The target is the response regulatory domain of WalR, a transcriptional regulator from Bacillus subtilis. Its sequence is: KILVVDDEKPIADILEFNLRKEGYEVHCAHDGNEAVEMVEELQPDLILLDIMLPNKDGVEVCREVRKKYDMPIIMLTAKDSEIDKVIGLEIGADDYVTKPFSTRELLARVKANL

The starting design is a helical minibinder of 73 residues: PSAADRLFEEFLRYVTPEDARFFAEFYRFFKAKYGDEPGGARYMAETIKAQIEMYDESYLPVFERLVRKYLGR

The two are predicted to dock like this:
Amino acid sequence: KILVVDDEKPIADILEFNLRKEGYEVHCAHDGNEAVEMVEELQPDLILLDIMLPNKDGVEVCREVRKKYDMPIIMLTAKDSEIDKVIGLEIGADDYVTKPFSTRELLARVKANL
Amino acid sequence: PSAADRLFEEFLRYVTPEDARFFAEFYRFFKAKYGDEPGGARYMAETIKAQIEMYDESYLPVFERLVRKYLGR
């Protein structure tokens, strides 16, 4: 069970398509508040989490989830490399992928973290 | 057939047969999910463009040319 968190509908749809094609059960959230609620409700096995979210950003979502849970979180970052360092050191994410990323790379990282 | 359908069908001529199967499956998934919503051709083009960027960005130049051909701009 995978939760995809991205406010960009095209990206969320692409991730959903590719993950379902691999046989995963996929649920999507489109803002940070929805994401936190869905983690509590669904207890996903892995979270794909975009940092750039409206309202509650992905850093806040990761921090809140880590208060109670330890399931893998893969952060999806903007194409700016400075964010990778902040994510890796400060918020407790398990992995990260910079945009633009290949679907093959994303699927490999999902498999590795499960 | 919509302008997006014609655009997509021509785009498939420029990709490998294996990639054509992938993009056809993606297009079918997207169409089944959203159907013919208002503004759909532009949204469809944006979504396919993003998928190309994530799959093999070398296809972007031809896809963008086809967007201009069928959708203008």

The site centers on a target helix running through K9 to K21, where hydrophobic P10, I11, I14 and F17 lie among polar K9, D13, E16, N18, R20 and K21. Target F101, S102 and T103 complete the surface, which the binder faces with helices 2 and 3. All structures and effects on binding described here are computed, not measured. Each variant is built on, and compared with, the best design so far, called the incumbent.

## Variant 1

Q51M/Y55R/R65E leaves predicted affinity about the same. On helix 3, M51 keeps glutamine's packing against target I14 and trades a hydrogen bond to target N18 for contact with F17, perhaps an even exchange. R55 loses tyrosine's faint contact with target T103, and position 65, on helix 4, stays outside the interface. The start remains the incumbent.

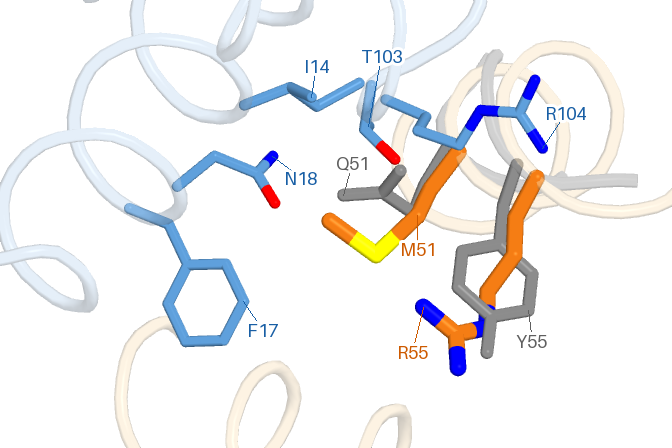
Q51M and Y55R near target I14, F17, N18 and T103, with old side chains gray, new ones orange and target residues blue. Each close-up shows one of several predicted models, with close polar atoms joined by dashes; the text goes by what most predictions agree on, which may be fewer bonds.

## Variant 2

E25Y comes out behind in the prediction and is dropped. On helix 2, E25 rests against target F17 and forms a salt bridge with target K21. Tyrosine cannot supply that negative charge, a plausible cause of the loss, though the new pose is too uncertain to interpret.

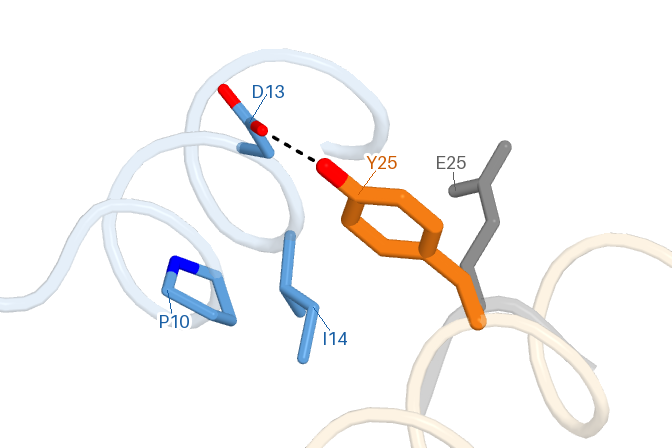
E25Y, with the old binder laid onto the new pose and target P10, D13 and I14 shown.

## Variant 3

F22Y/K33R ties with the incumbent in the prediction and is not kept. On helix 2, Y22 still meets target F17 and gains a hydrogen bond to target N18, while binder Q51 loses its own bond to N18. R33 keeps lysine's salt bridge to target E16, loses the one to D13 and approaches the positive target R20.

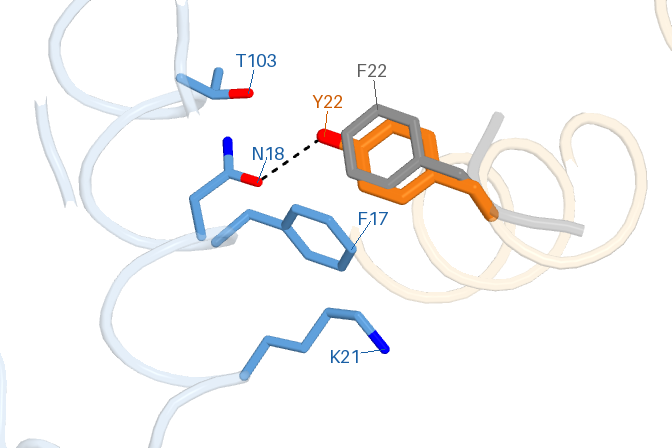
F22Y beside target F17, N18 and K21.

## Variant 4

With F30Y/Y34T/A50F, predicted binding holds level, so the incumbent stays. On helix 2, Y30 loses a marginal contact with target D13, and the short T34 gives up tyrosine's hydrogen bonds and packing with target K9 and D13. Binder Y43 loses its contacts too. On helix 3, F50 reaches target P10 and I11, where alanine offered little, so added burial may offset those losses.

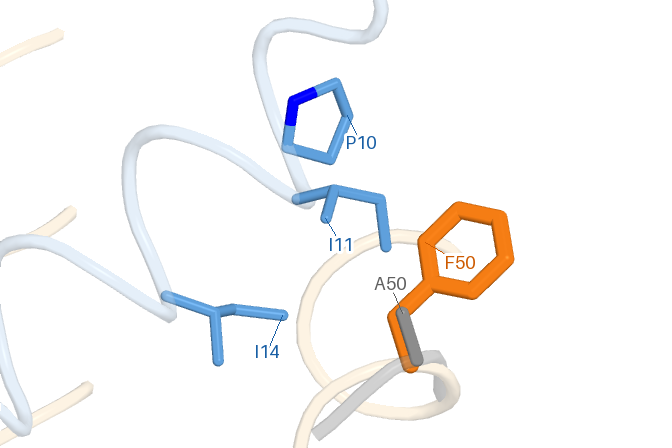
A50F with target P10, I11 and I14.

## Variant 5

A41E/Q51M/Y55R, all on helix 3, makes no appreciable difference to modelled affinity and is set aside. Position 41 has no lasting target contact in either form. M51 again exchanges target N18 for F17, and R55 no longer grazes target T103.

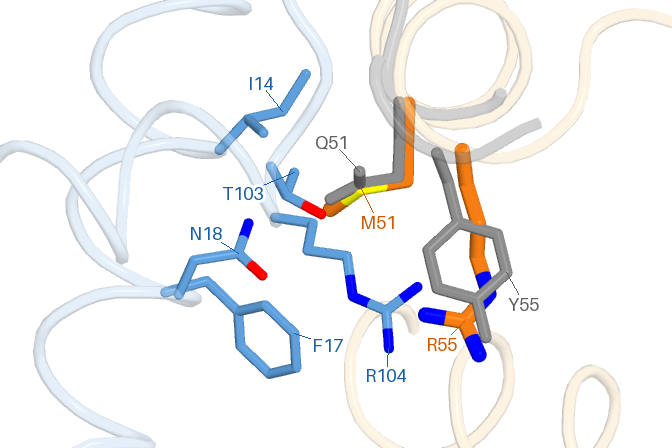
Q51M and Y55R with target I14, F17, N18 and T103.

## Variant 6

Q51M alone is also neutral in the prediction, leaving the incumbent in place. Methionine lies against target I14 and F17 but lacks the amide that bonded to target N18. Binder Y43 and T47 also lose contacts, so the extra hydrophobic packing seems only to repay what is given up.

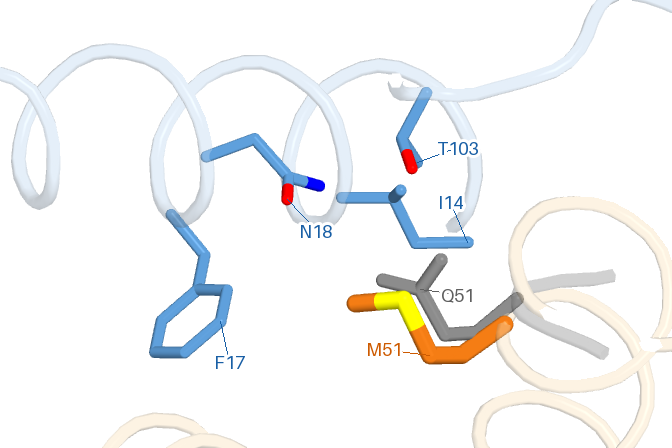
Q51M among target I14, F17 and N18.

## Variant 7

With K33R alone, predicted affinity rises, and this variant becomes the incumbent. Lysine on helix 2 pairs with target D13 and E16, whereas arginine here pairs with E16 and sits near the like-charged target R20. Its broad guanidinium group may suit the carboxylate, but the contacts do not explain the gain. The tie in variant 3 suggests that F22Y cancelled this benefit.

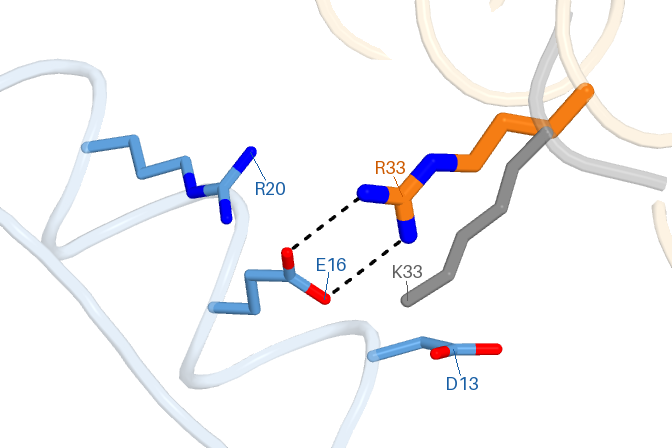
K33R with target D13, E16 and R20.

## Variant 8

F30L/K49R is predicted to stabilize the complex, and both swaps are carried forward. On helix 2, L30 only brushes target D13, against which phenylalanine packed, while neighboring binder F29 picks up that contact. Position 49 on helix 3 engages the target neither before nor after. The smaller leucine may let helix 2 settle differently, but neither swap can be credited alone.

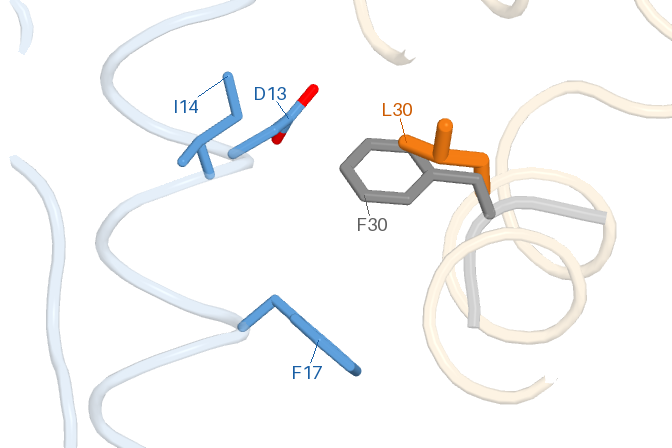
F30L near target D13, I14 and F17.

## Variant 9

F26L is about as likely to bind as the incumbent, by the model, and is not adopted. Phenylalanine on helix 2 spans target I14 and F17, while leucine reaches only F17. A new contact between binder E46 and target P10 may compensate.

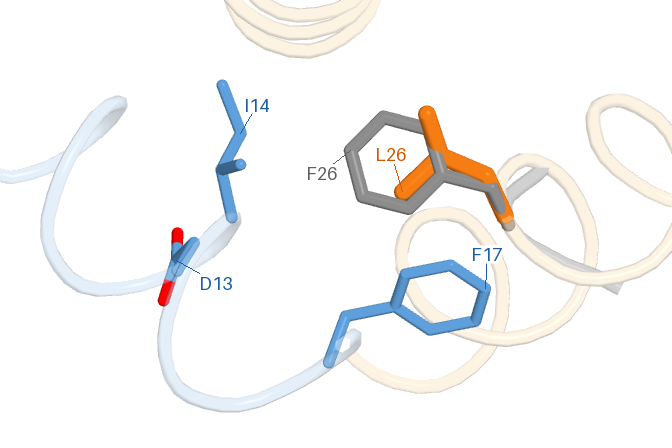
F26L facing target I14 and F17.

## Variant 10

A50I/E53R/R73Q comes out slightly ahead in the prediction and takes over as incumbent. On helix 3, I50 packs against target I14, which alanine hardly reached. Positions 53, on the same helix, and 73, at the chain's end, make no stable target contact. Binder Q51 gains a hydrogen bond to target T103 as binder M54 loses packing there. Better hydrophobic filling is a reasonable explanation, though A50I is not tested alone.

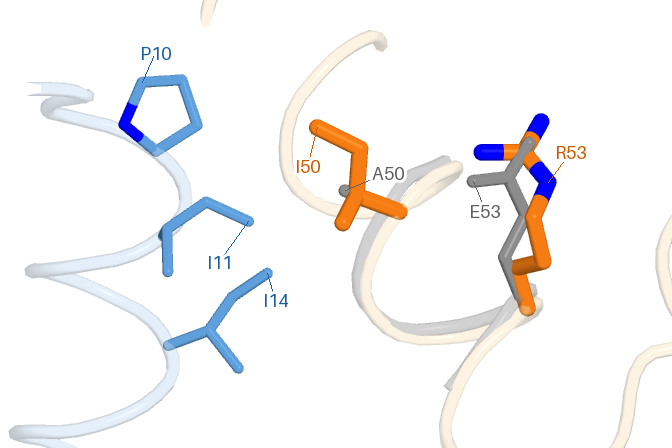
A50I and E53R with target P10, I11 and I14.

## Variant 11

Predicted affinity falls with R33H/T47V, so neither swap is kept. In the incumbent, R33 forms salt bridges with target D13 and E16, and the shorter, mostly neutral histidine loses them. On helix 3, V47 preserves threonine's packing against target P10 and I14, making the lost charge the likelier cause.

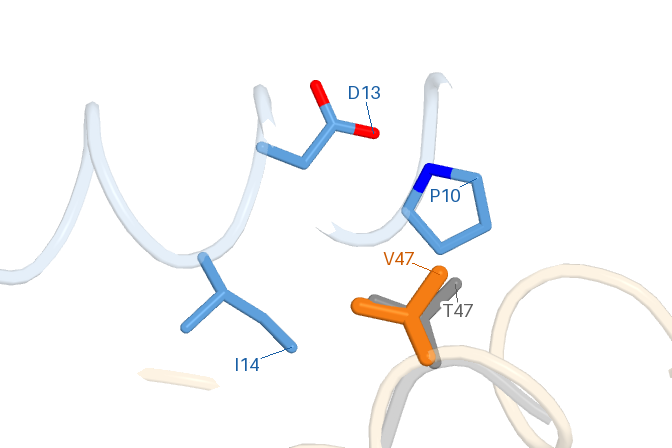
T47V beside target P10, D13 and I14.

## Variant 12

F22Y/I50L/Q51E is predicted to destabilize the complex and is discarded. Y22 trades packing against target K21 for a hydrogen bond to N18, and L50 extends its contact from target I14 to P10 and I11. E51 still touches target I14 but loses glutamine's hydrogen bonds to target N18 and T103, and the backbone bond from binder M54 to T103 disappears. These polar losses may outweigh the wider packing.

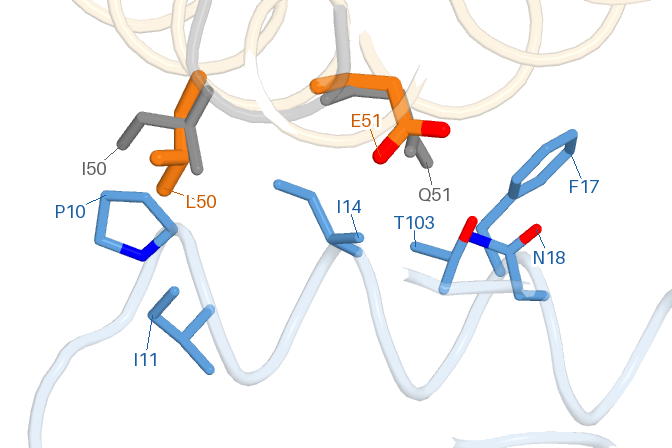
Q51E and I50L with target P10, I11, I14, N18 and T103.

## Variant 13

F22I/Y43I is less likely to bind, by the model, and the incumbent stands. I22 only skims target F17 and K21, where phenylalanine packed. On helix 3, I43 loses tyrosine's packing against target K9 and P10, along with its hydrogen bonds to D13 and the K9 backbone. Isoleucine probably lacks the reach of these rings, although the cost cannot be divided between the swaps.

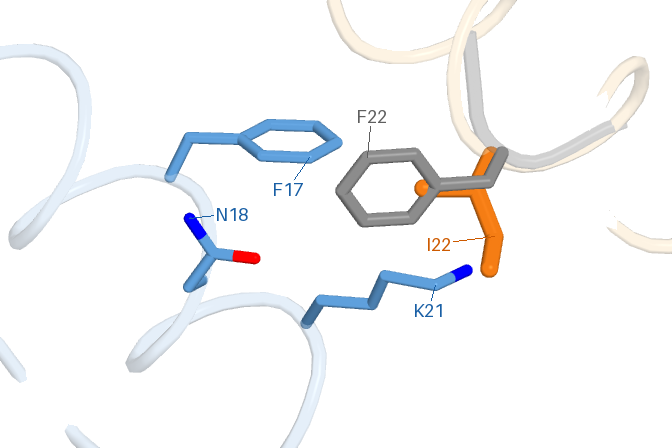
F22I near target F17, N18 and K21.

## Variant 14

Predicted affinity falls sharply with E25L/F26Y/F29D, which is rejected. All the original residues surround target F17 from helix 2, with E25 also pairing with target K21 and F29 lying against target D13 and E16. The variant cannot be placed reliably. Plausibly, aspartate repels those acidic residues while the cover over F17 and the salt bridge are lost.

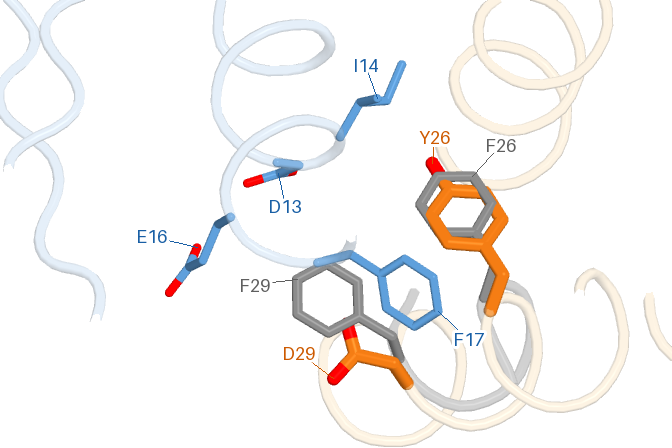
F29D and F26Y with target D13, I14, E16 and F17.

## Variant 15

E25W/T47W comes out far behind in the prediction and is dropped. The swaps remove the charge partner of target K21 and put a bulky ring where threonine fits against target P10 and I14. Crowding may compound the lost salt bridge, but there is no dependable pose to confirm it.

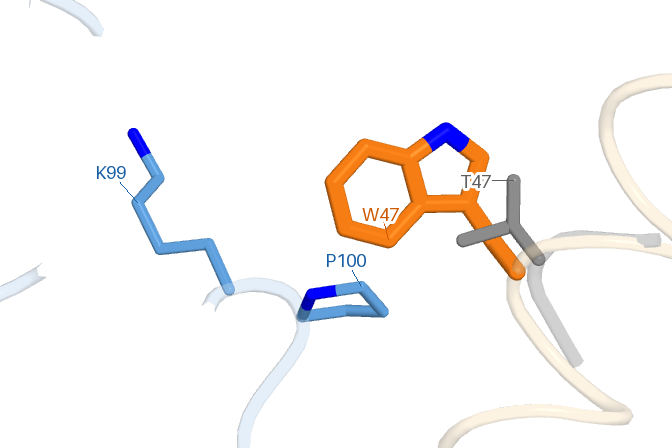
T47W, with the old binder laid onto the new pose and target K99 and P100 shown.

## Variant 16

T47Y/M54I is predicted to destabilize the complex greatly, and the incumbent holds. On helix 3, M54 lies against target I14 and F101 and bonds backbone to backbone with target T103. Branched isoleucine may fit poorly there, and position 47 again receives a large ring. With the new pose uncertain, either swap could be responsible.

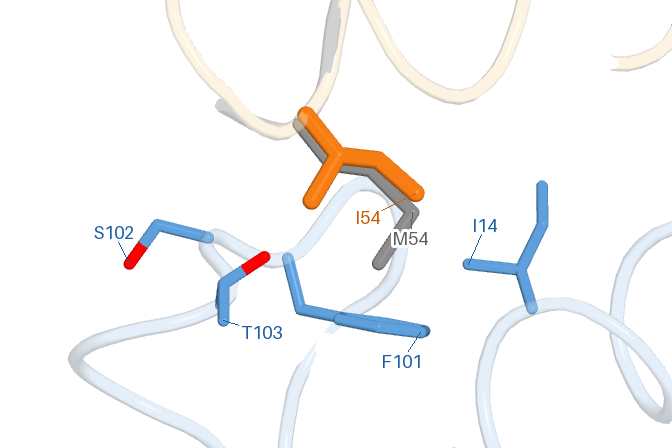
M54I with target I14, F101, S102 and T103.

## Variant 17

E64L leaves predicted affinity essentially unchanged and is not retained. Neither side chain on helix 4 makes lasting contact with the target, which probably explains the indifference, although binder M54 gains a contact with target S102.

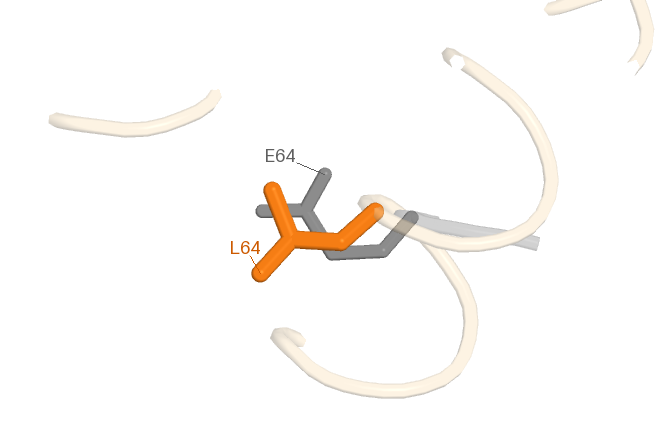
E64L, with no target residue close enough to be drawn.

## Variant 18

F22Y/Y34H/Q51E falls behind the incumbent in the prediction and is not kept. Y22 retains its packing and adds a hydrogen bond to target N18. H34 still bonds to target D13 but loses tyrosine's packing and its bond to target K9. As in variant 12, E51 loses the bonds to target N18 and T103, possibly because a carboxylate cannot donate hydrogen bonds, though Q51E is never isolated.

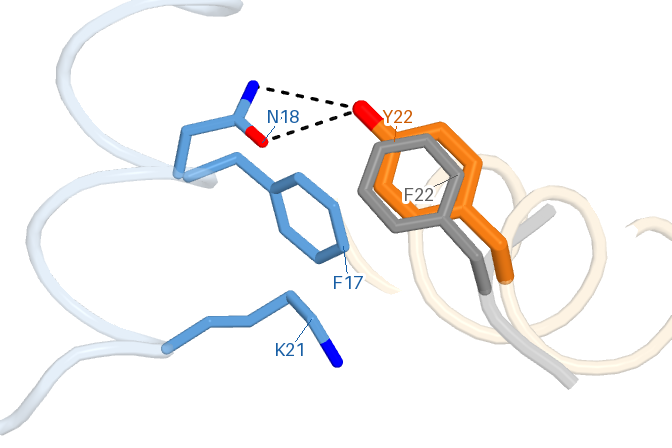
F22Y with target F17, N18 and K21.

## What the target wants

The best design is variant 10, which carries F30L/K33R/K49R/A50I/E53R/R73Q. It comes out far ahead of the start in the prediction, and its interface is modelled with moderate confidence. Its sequence is: PSAADRLFEEFLRYVTPEDARFFAEFYRFLKARYGDEPGGARYMAETIRIQIRMYDESYLPVFERLVRKYLGQ

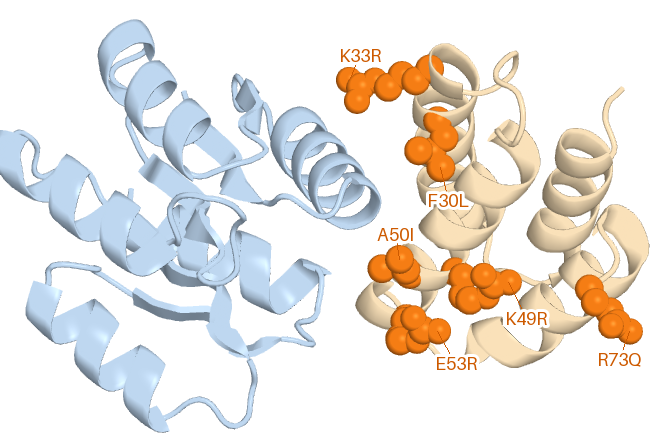
The whole final complex, with the target pale blue, the binder pale orange and side chains that differ from the start as orange spheres.

The predictions favor hydrophobic cover over target P10, I14 and F17. Binder F22, F26 and F29 surround F17, with leucine tolerated at 26, while compact T47, I50 and M54 cover I14. Around this core, they favor complementary polar groups on the binder: glutamate at 25 for target K21, arginine at 33 for target D13 and E16, and tyrosines at 34 and 43 for target K9 and D13, though one variant loses those tyrosine contacts at no net cost. Binder position 51 accepts glutamine or methionine.

The predictions disfavor replacing binder E25 with an uncharged hydrophobic or aromatic residue. On the evidence of combined swaps, they also argue against large rings at 47, acids at 29 or 51, histidine at 33, and isoleucine at 22, 43 or 54.